# Mutational analysis of a nanobody designed against a Streptomycetaceae regulatory protein

The target was a regulatory protein from Streptomycetaceae, possibly a single domain of it. The site comprised several strands and their adjoining loops, and the binder was a 120-residue nanobody.

Target sequence: MKTMPIDQSQAMLILASESRPHFKDRDGQQPAIDRATGAHLHLVDVMFAFNGRAEVITVKVPEPGLGKGLKVGLPVVFTGLVASAWENEINGKDRHGISLRADAVTAKAGA

Starting nanobody: QWQLVESGGGLVQAGGSLRLSCTASGFKYRILFMAWYRQTAGNEREWVAFIFSNGRTIYAKSVKGRFTISRDNAKNTVYLQMNSLKPEDTAVYYCATAEKEGGRTAREHWGQGTPVTVSS

Structure prediction before any mutation:
Amino acid sequence: MKTMPIDQSQAMLILASESRPHFKDRDGQQPAIDRATGAHLHLVDVMFAFNGRAEVITVKVPEPGLGKGLKVGLPVVFTGLVASAWENEINGKDRHGISLRADAVTAKAGA
Amino acid sequence: QWQLVESGGGLVQAGGSLRLSCTASGFKYRILFMAWYRQTAGNEREWVAFIFSNGRTIYAKSVKGRFTISRDNAKNTVYLQMNSLKPEDTAVYYCATAEKEGGRTAREHWGQGTPVTVSS
């Protein structure tokens, strides 16, 4: 798996939903745990706007990294935002994608 | 089956105003936001304004202070009030939404577009 830091300095990142705990199972019984911190991962949906384009991205953040004052529609900043490429085979088909993780997410001043 | 129906486009003189409307219906899952985009000939669509589920709004730099996005929850309709129009605002304006089913990637949906022409 190849991991690359993301430069967010030229993008607008806007919180698109309330953060929520991430689970490995659909019944919500097995917390997804961040390997680096041992903490419960949360999912953060963000509108990522760059060069006139915008898309929704989902970033995994360990619980201690969730900043205070996060509100939908307000700008946020990530600390340690990285993208990781993944590839596997599911049911005889190759699957690939990008996963996103950050150490923290905080409200951007002046929102 | 979902629908996004836009209206309100037309021809207007520079310095004038238009109000665009977009009525949404038939969406099955949570709507994260509704938005206006625009597209000029030969260019990619660019975002103009967003309104989030809690009523908060954001605007592109080029339109901030001149355009206002708003929502009528009773009519499930989003508006774009465009004031102090410039020839540079000439574009096809698209209503858009992001629909999210649980933990899956959000799906973006687009209307057919409503053309706006601002003459100098």

All structures and binding effects described here were computed, and none was measured experimentally. Each step mutated the parent, meaning the best nanobody up to that point. Residues are numbered sequentially along each chain, without an antibody numbering scheme.

## 1. Phe52 to Asn

Predicted affinity was far lower with Phe52 to Asn, and the starting design was retained. This CDR2 ring had rested against target Ile14, Ala16, Val72 and Gly73. The variant could not be placed reliably, probably because a small amide suited this nonpolar patch poorly.

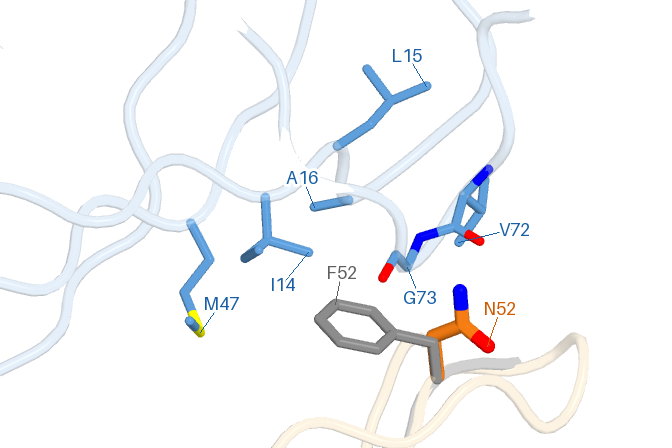
Phe52 (gray) to Asn (orange), overlaid on the parent's pose, with target residues including Ile14 and Val72 in blue. These views use one predicted model apiece and draw its polar contacts as dashes; the text follows the consensus of the predictions, so the two can differ.

## 2. Glu108 to Asn

In the model, Glu108 to Asn appeared to boost binding and was carried forward. The CDR3 glutamate had only grazed target Ala54, Glu55 and Val56. Asparagine packed against the latter two and hydrogen-bonded to the Val56 backbone. Removing a negative charge beside target Glu55 may have eased the approach.

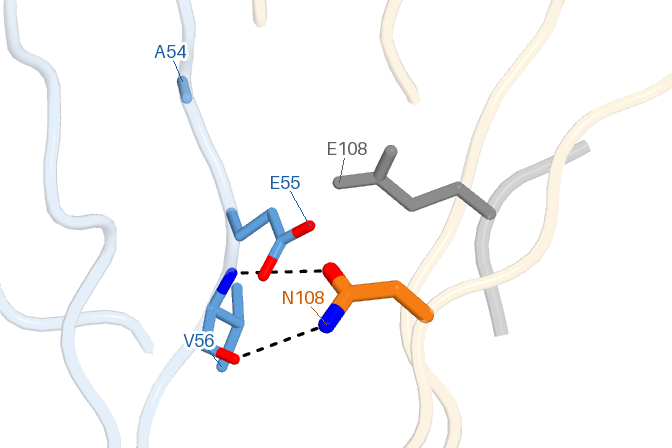
Glu108 to Asn beside target Ala54, Glu55 and Val56.

## 3. Ile58 to Val and Thr105 to Pro

With Ile58 to Val and Thr105 to Pro, computed affinity went up, and both were kept. CDR2 residue 58 shifted from target Met47 to Met12, while CDR3 residue 105 lost its contact with target Thr58. Binder Leu32 and Ala106 gained packing against target Val56. Neither mutation could be credited individually.

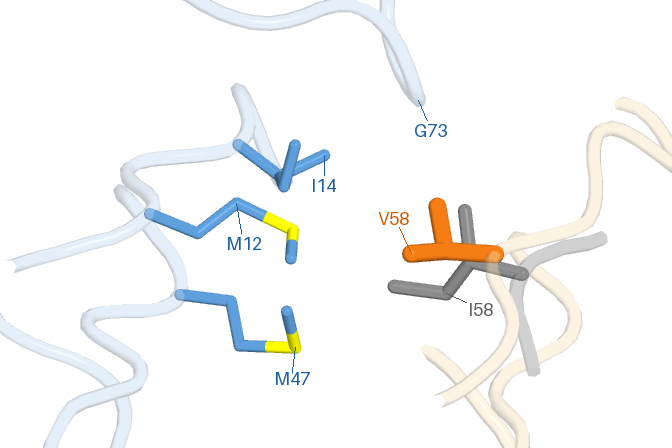
Ile58 to Val near target Met12, Ile14 and Met47.

## 4. Lys28 to Thr

For Lys28 to Thr, the predicted result was rough parity with the parent, which was retained. Neither side chain at this CDR1 position engaged the target consistently.

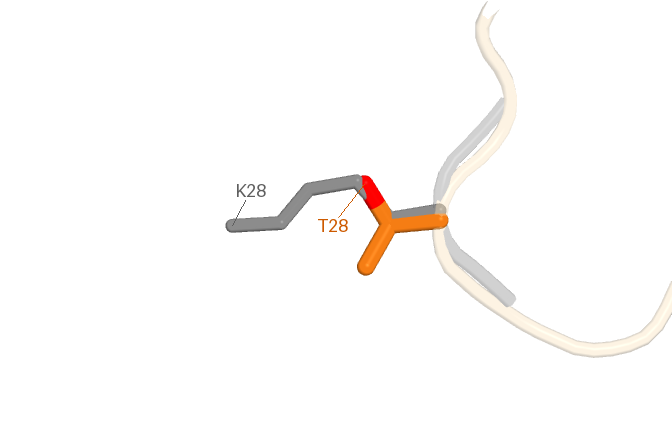
Lys28 to Thr, with no target residue close enough to draw.

## 5. Asn54 to Phe

With Asn54 to Phe installed, the nanobody was predicted to be a far weaker binder and was discarded. The CDR2 asparagine had touched target Val72 and hydrogen-bonded to its backbone. Phenylalanine, whose side chain cannot form that bond, made no lasting contact.

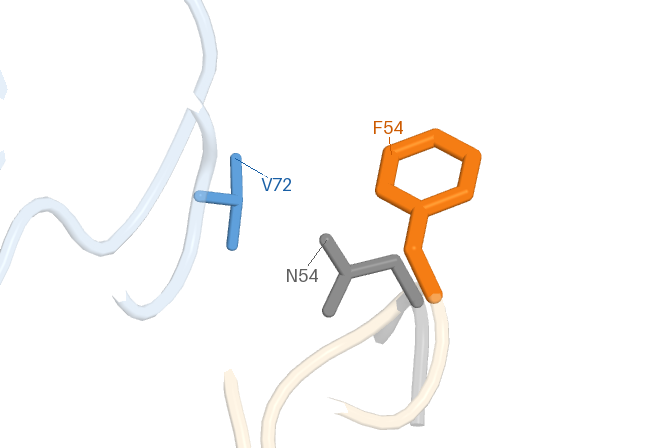
Asn54 to Phe beside target Val72.

## 6. Asn108 to Arg

When Asn108 to Arg was introduced, modelled binding held about steady, and asparagine stayed. In this parent it had no persistent contact, whereas arginine lay against target Glu55 and hydrogen-bonded to the target Ala54 backbone. Their equivalence suggested that losing glutamate mattered more than any particular hydrogen bond.

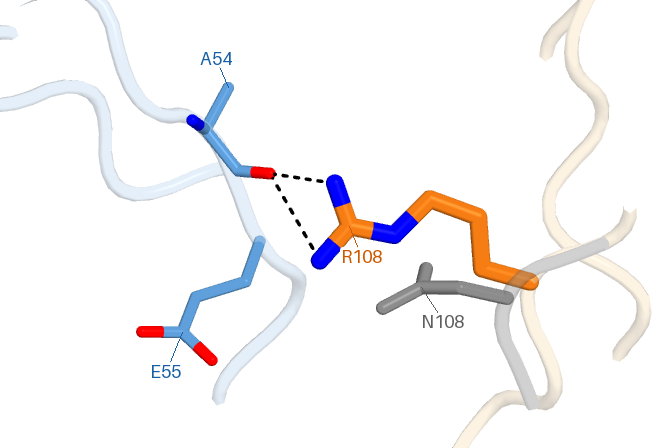
Asn108 to Arg beside target Ala54 and Glu55.

## 7. Leu32 to Val

The Leu32 to Val variant had much lower predicted affinity and was dropped. The CDR1 leucine had packed against target Ala16 and Val56, but valine merely brushed target Ala16 and Ser17. The shorter side chain probably lacked the necessary reach.

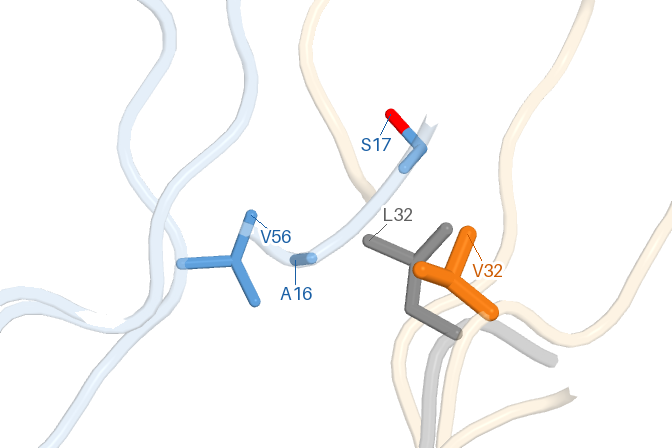
Leu32 to Val near target Ala16, Ser17 and Val56.

## 8. Arg56 to Gly

Arg56 to Gly appeared to compromise modelled binding severely and was rejected. Despite the nearby positive charge of target Lys71, this CDR2 arginine had lain along target Gly73 and Leu74 and hydrogen-bonded to the Val72 backbone. Glycine lost those contacts and may also have loosened the loop.

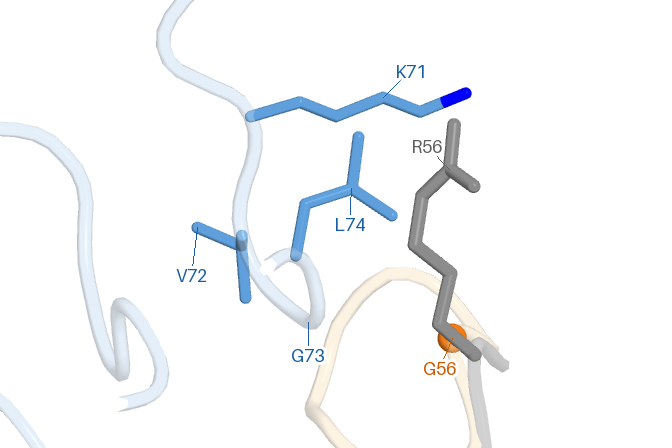
Arg56 to Gly alongside target Lys71 through Leu74.

## 9. Phe52 to Tyr and Asn54 to Ser

Computed affinity went sharply down with Phe52 to Tyr and Asn54 to Ser, and neither was kept. The nanobody adopted another pose, and both positions left the patch around target Val72. Tyrosine hydrogen-bonded to target His40 and His42, and serine to target Glu63. These bonds apparently compensated poorly, although the two mutations' effects could not be separated.

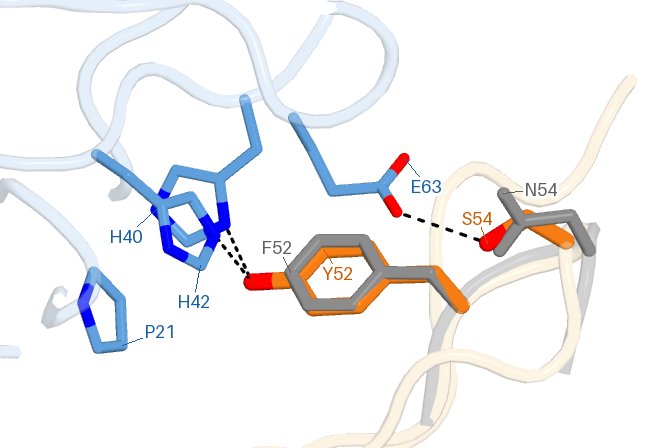
Phe52 to Tyr and Asn54 to Ser near target His40, His42 and Glu63, with the parent overlaid on the new pose.

## 10. Val58 to Ala

For Val58 to Ala, the result was a large predicted loss of binding, so valine remained. Packing against target Met12 gave way to a glancing contact with target Ile14. A lone methyl group was probably too small to cover this hydrophobic surface.

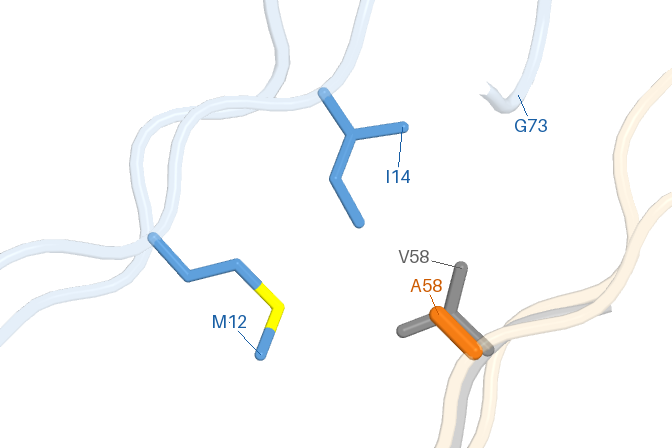
Val58 to Ala near target Met12, Ile14 and Gly73.

## 11. Leu32 to Met

With Leu32 to Met, the nanobody was predicted to be a roughly equivalent binder, and leucine was retained. Methionine preserved the contact with target Ala16 and traded target Val56 for Ser17 and Asp45. Unlike valine, it seemed long enough to maintain useful packing.

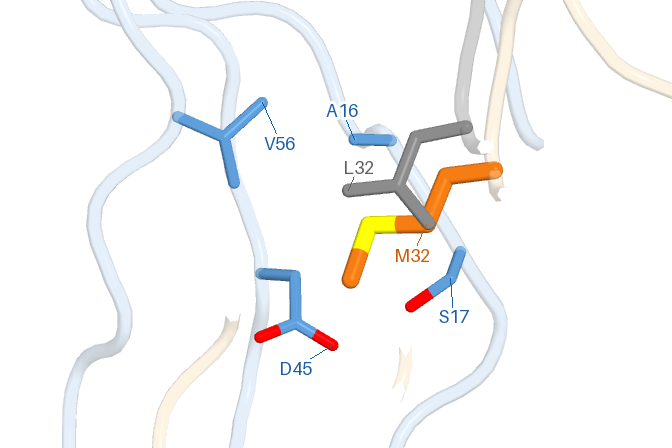
Leu32 to Met among target Ala16, Ser17, Asp45 and Val56.

## 12. Asn54 to Trp

When Asn54 to Trp was introduced, predicted binding declined steeply, leaving the parent unchanged. No dependable pose emerged. As with phenylalanine, a bulky ring seemed a poor substitute for the compact amide bonded to the target Val72 backbone.

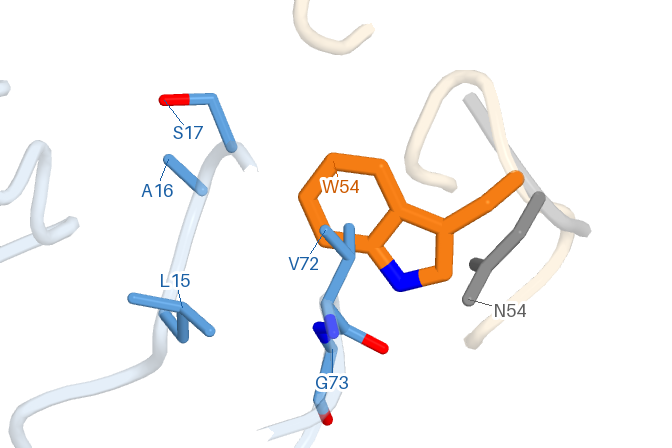
Asn54 to Trp, overlaid on the parent's pose, near target Ala16, Val72 and Gly73.

## 13. Phe50 to Leu and Phe52 to Ile

Expected affinity was far lower with Phe50 to Leu and Phe52 to Ile, and both were discarded. Binder Phe50 had covered target Met47 and Ala54, and binder Phe52 the patch around target Ile14. The variant had no reliable pose. Hydrophobicity alone seemed insufficient at one or both positions.

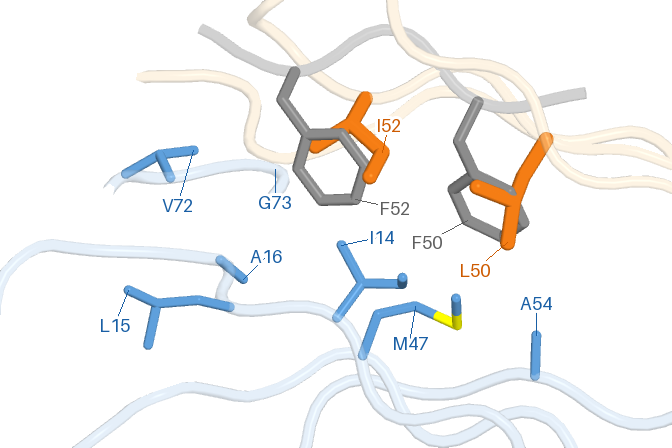
Phe50 to Leu and Phe52 to Ile, with target Ile14, Met47, Ala54 and Val72.

## 14. Arg30 to Lys

Arg30 to Lys appeared neutral for modelled binding and was not adopted. The CDR1 arginine had sat near the similarly charged target Arg20. Lysine kept the positive charge and only skimmed target Ser17.

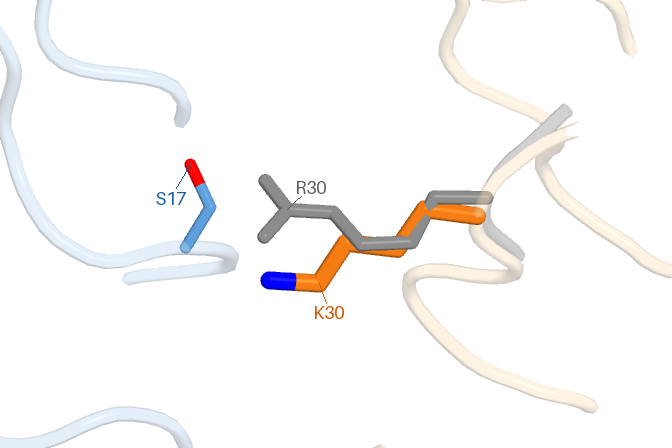
Arg30 to Lys near target Ser17.

## 15. Lys100 to Asp

Computed affinity rose with Lys100 to Asp, and this variant became the parent. The CDR3 lysine had formed a salt bridge with target Asp45 and a hydrogen bond with target Thr58, but lay close to target Arg20. Aspartate gave up both bonds and formed a salt bridge with that arginine. Turning repulsion into attraction probably outweighed the losses.

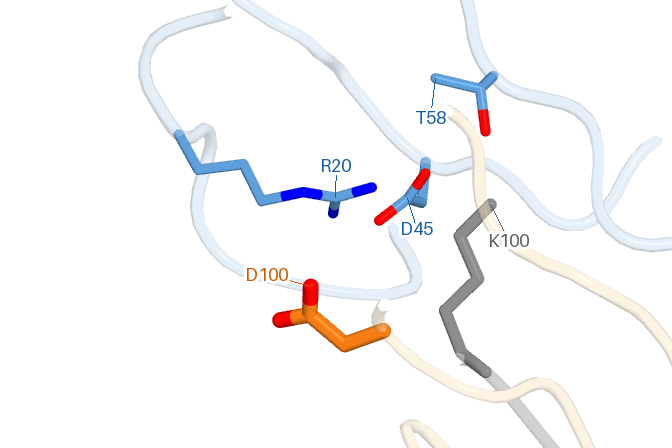
Lys100 to Asp among target Arg20, Asp45 and Thr58.

## 16. Phe33 to Ala

For Phe33 to Ala, the result was a predicted gain in binding, and the mutation was kept. The CDR1 ring had leaned on target Val56, whereas alanine made no sustained contact. Binder Asn108 now packed against that valine, so removing the ring may have made room for CDR3.

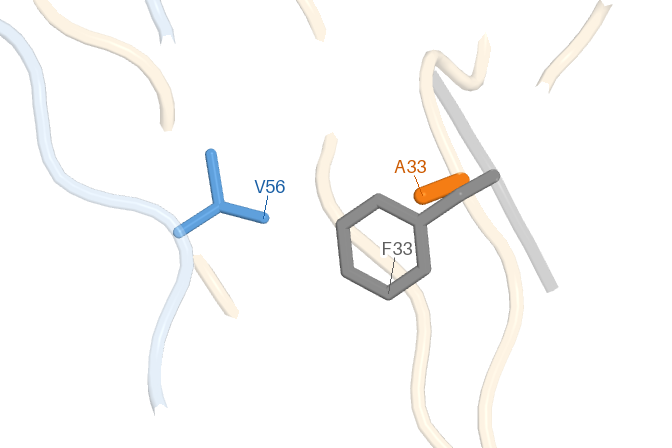
Phe33 to Ala near target Val56.

## 17. Pro105 to Gly and Asn108 to Gln

With Pro105 to Gly and Asn108 to Gln installed, the nanobody was expected to bind about equally well, and neither was adopted. Glycine only grazed target Thr58, where proline had packed. Glutamine preserved the hydrogen bond to the target Val56 backbone and added contact with target Glu55. Opposing effects could not be excluded.

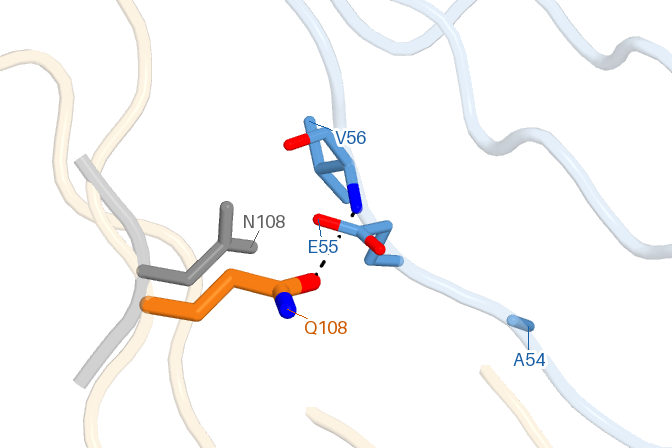
Asn108 to Gln beside target Ala54, Glu55 and Val56.

## 18. Gly103 to Tyr

When Gly103 to Tyr was introduced, predicted binding changed little, and glycine stayed. The CDR3 backbone here kept its hydrogen bond to target His22 but lost the one to target Phe23. New packing against target Asp25 and Arg26 may have offset that loss.

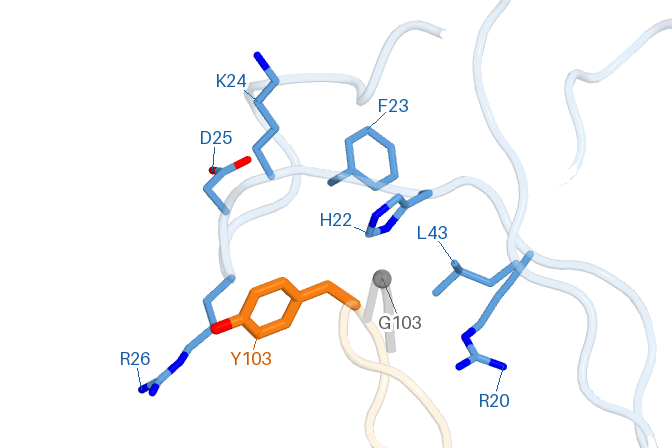
Gly103 to Tyr near target His22, Phe23, Asp25 and Arg26.

## 19. Phe52 to Gln

The Phe52 to Gln variant had far lower predicted affinity and was rejected. Phenylalanine had contacted target Ile14, Ala16, Met47, Val72 and Gly73, of which glutamine retained only Val72. Binder Trp47 also lost packing against target Ala49 and Gly52. Again, an amide seemed unable to replace the ring.

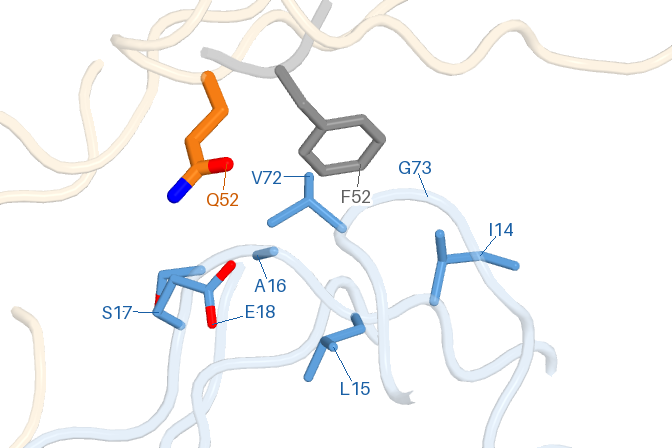
Phe52 to Gln near target Ile14, Ala16, Val72 and Gly73.

## Final design and interface preferences

The best design emerged from step 16 and was predicted, with a confidently modelled interface, to bind far better than the starting nanobody. It carried Phe33 to Ala, Ile58 to Val, Lys100 to Asp, Thr105 to Pro and Glu108 to Asn.

Final nanobody: QWQLVESGGGLVQAGGSLRLSCTASGFKYRILAMAWYRQTAGNEREWVAFIFSNGRTVYAKSVKGRFTISRDNAKNTVYLQMNSLKPEDTAVYYCATAEDEGGRPARNHWGQGTPVTVSS

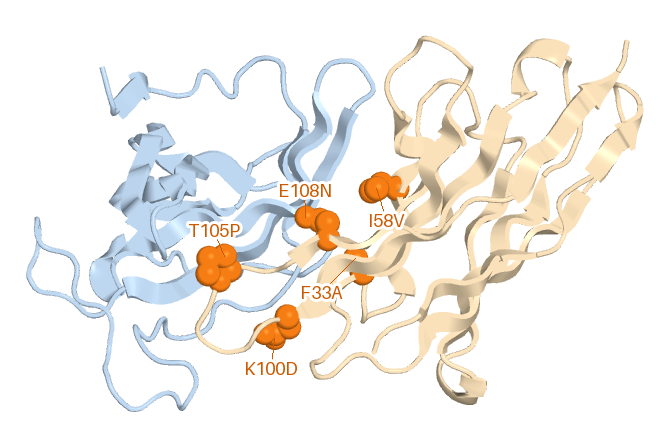
The final complex, with the target pale blue, the nanobody pale orange and mutated side chains as orange spheres.

The predictions favored a hydrophobic core centered on CDR2, with binder Phe52 on the patch around target Ile14 and Val72, and binder Phe50 and Val58 against target Met47. Beside it, they favored the compact hydrogen-bonding Asn54 and long Arg56 of the binder along the target loop from Val72 to Leu74, and the reach of leucine or methionine at binder position 32. Framework Trp47 packed broadly and framework Glu44 paired with target Arg53, although neither was mutated.

In CDR3, the predictions favored an acid at position 100 facing target Arg20 and a nonacidic polar residue at 108 beside target Glu55, together with a small side chain at CDR1 position 33. They argued against amides at binder position 52, bulky aromatics at 54, and shortening to valine at 32, glycine at 56 or alanine at 58.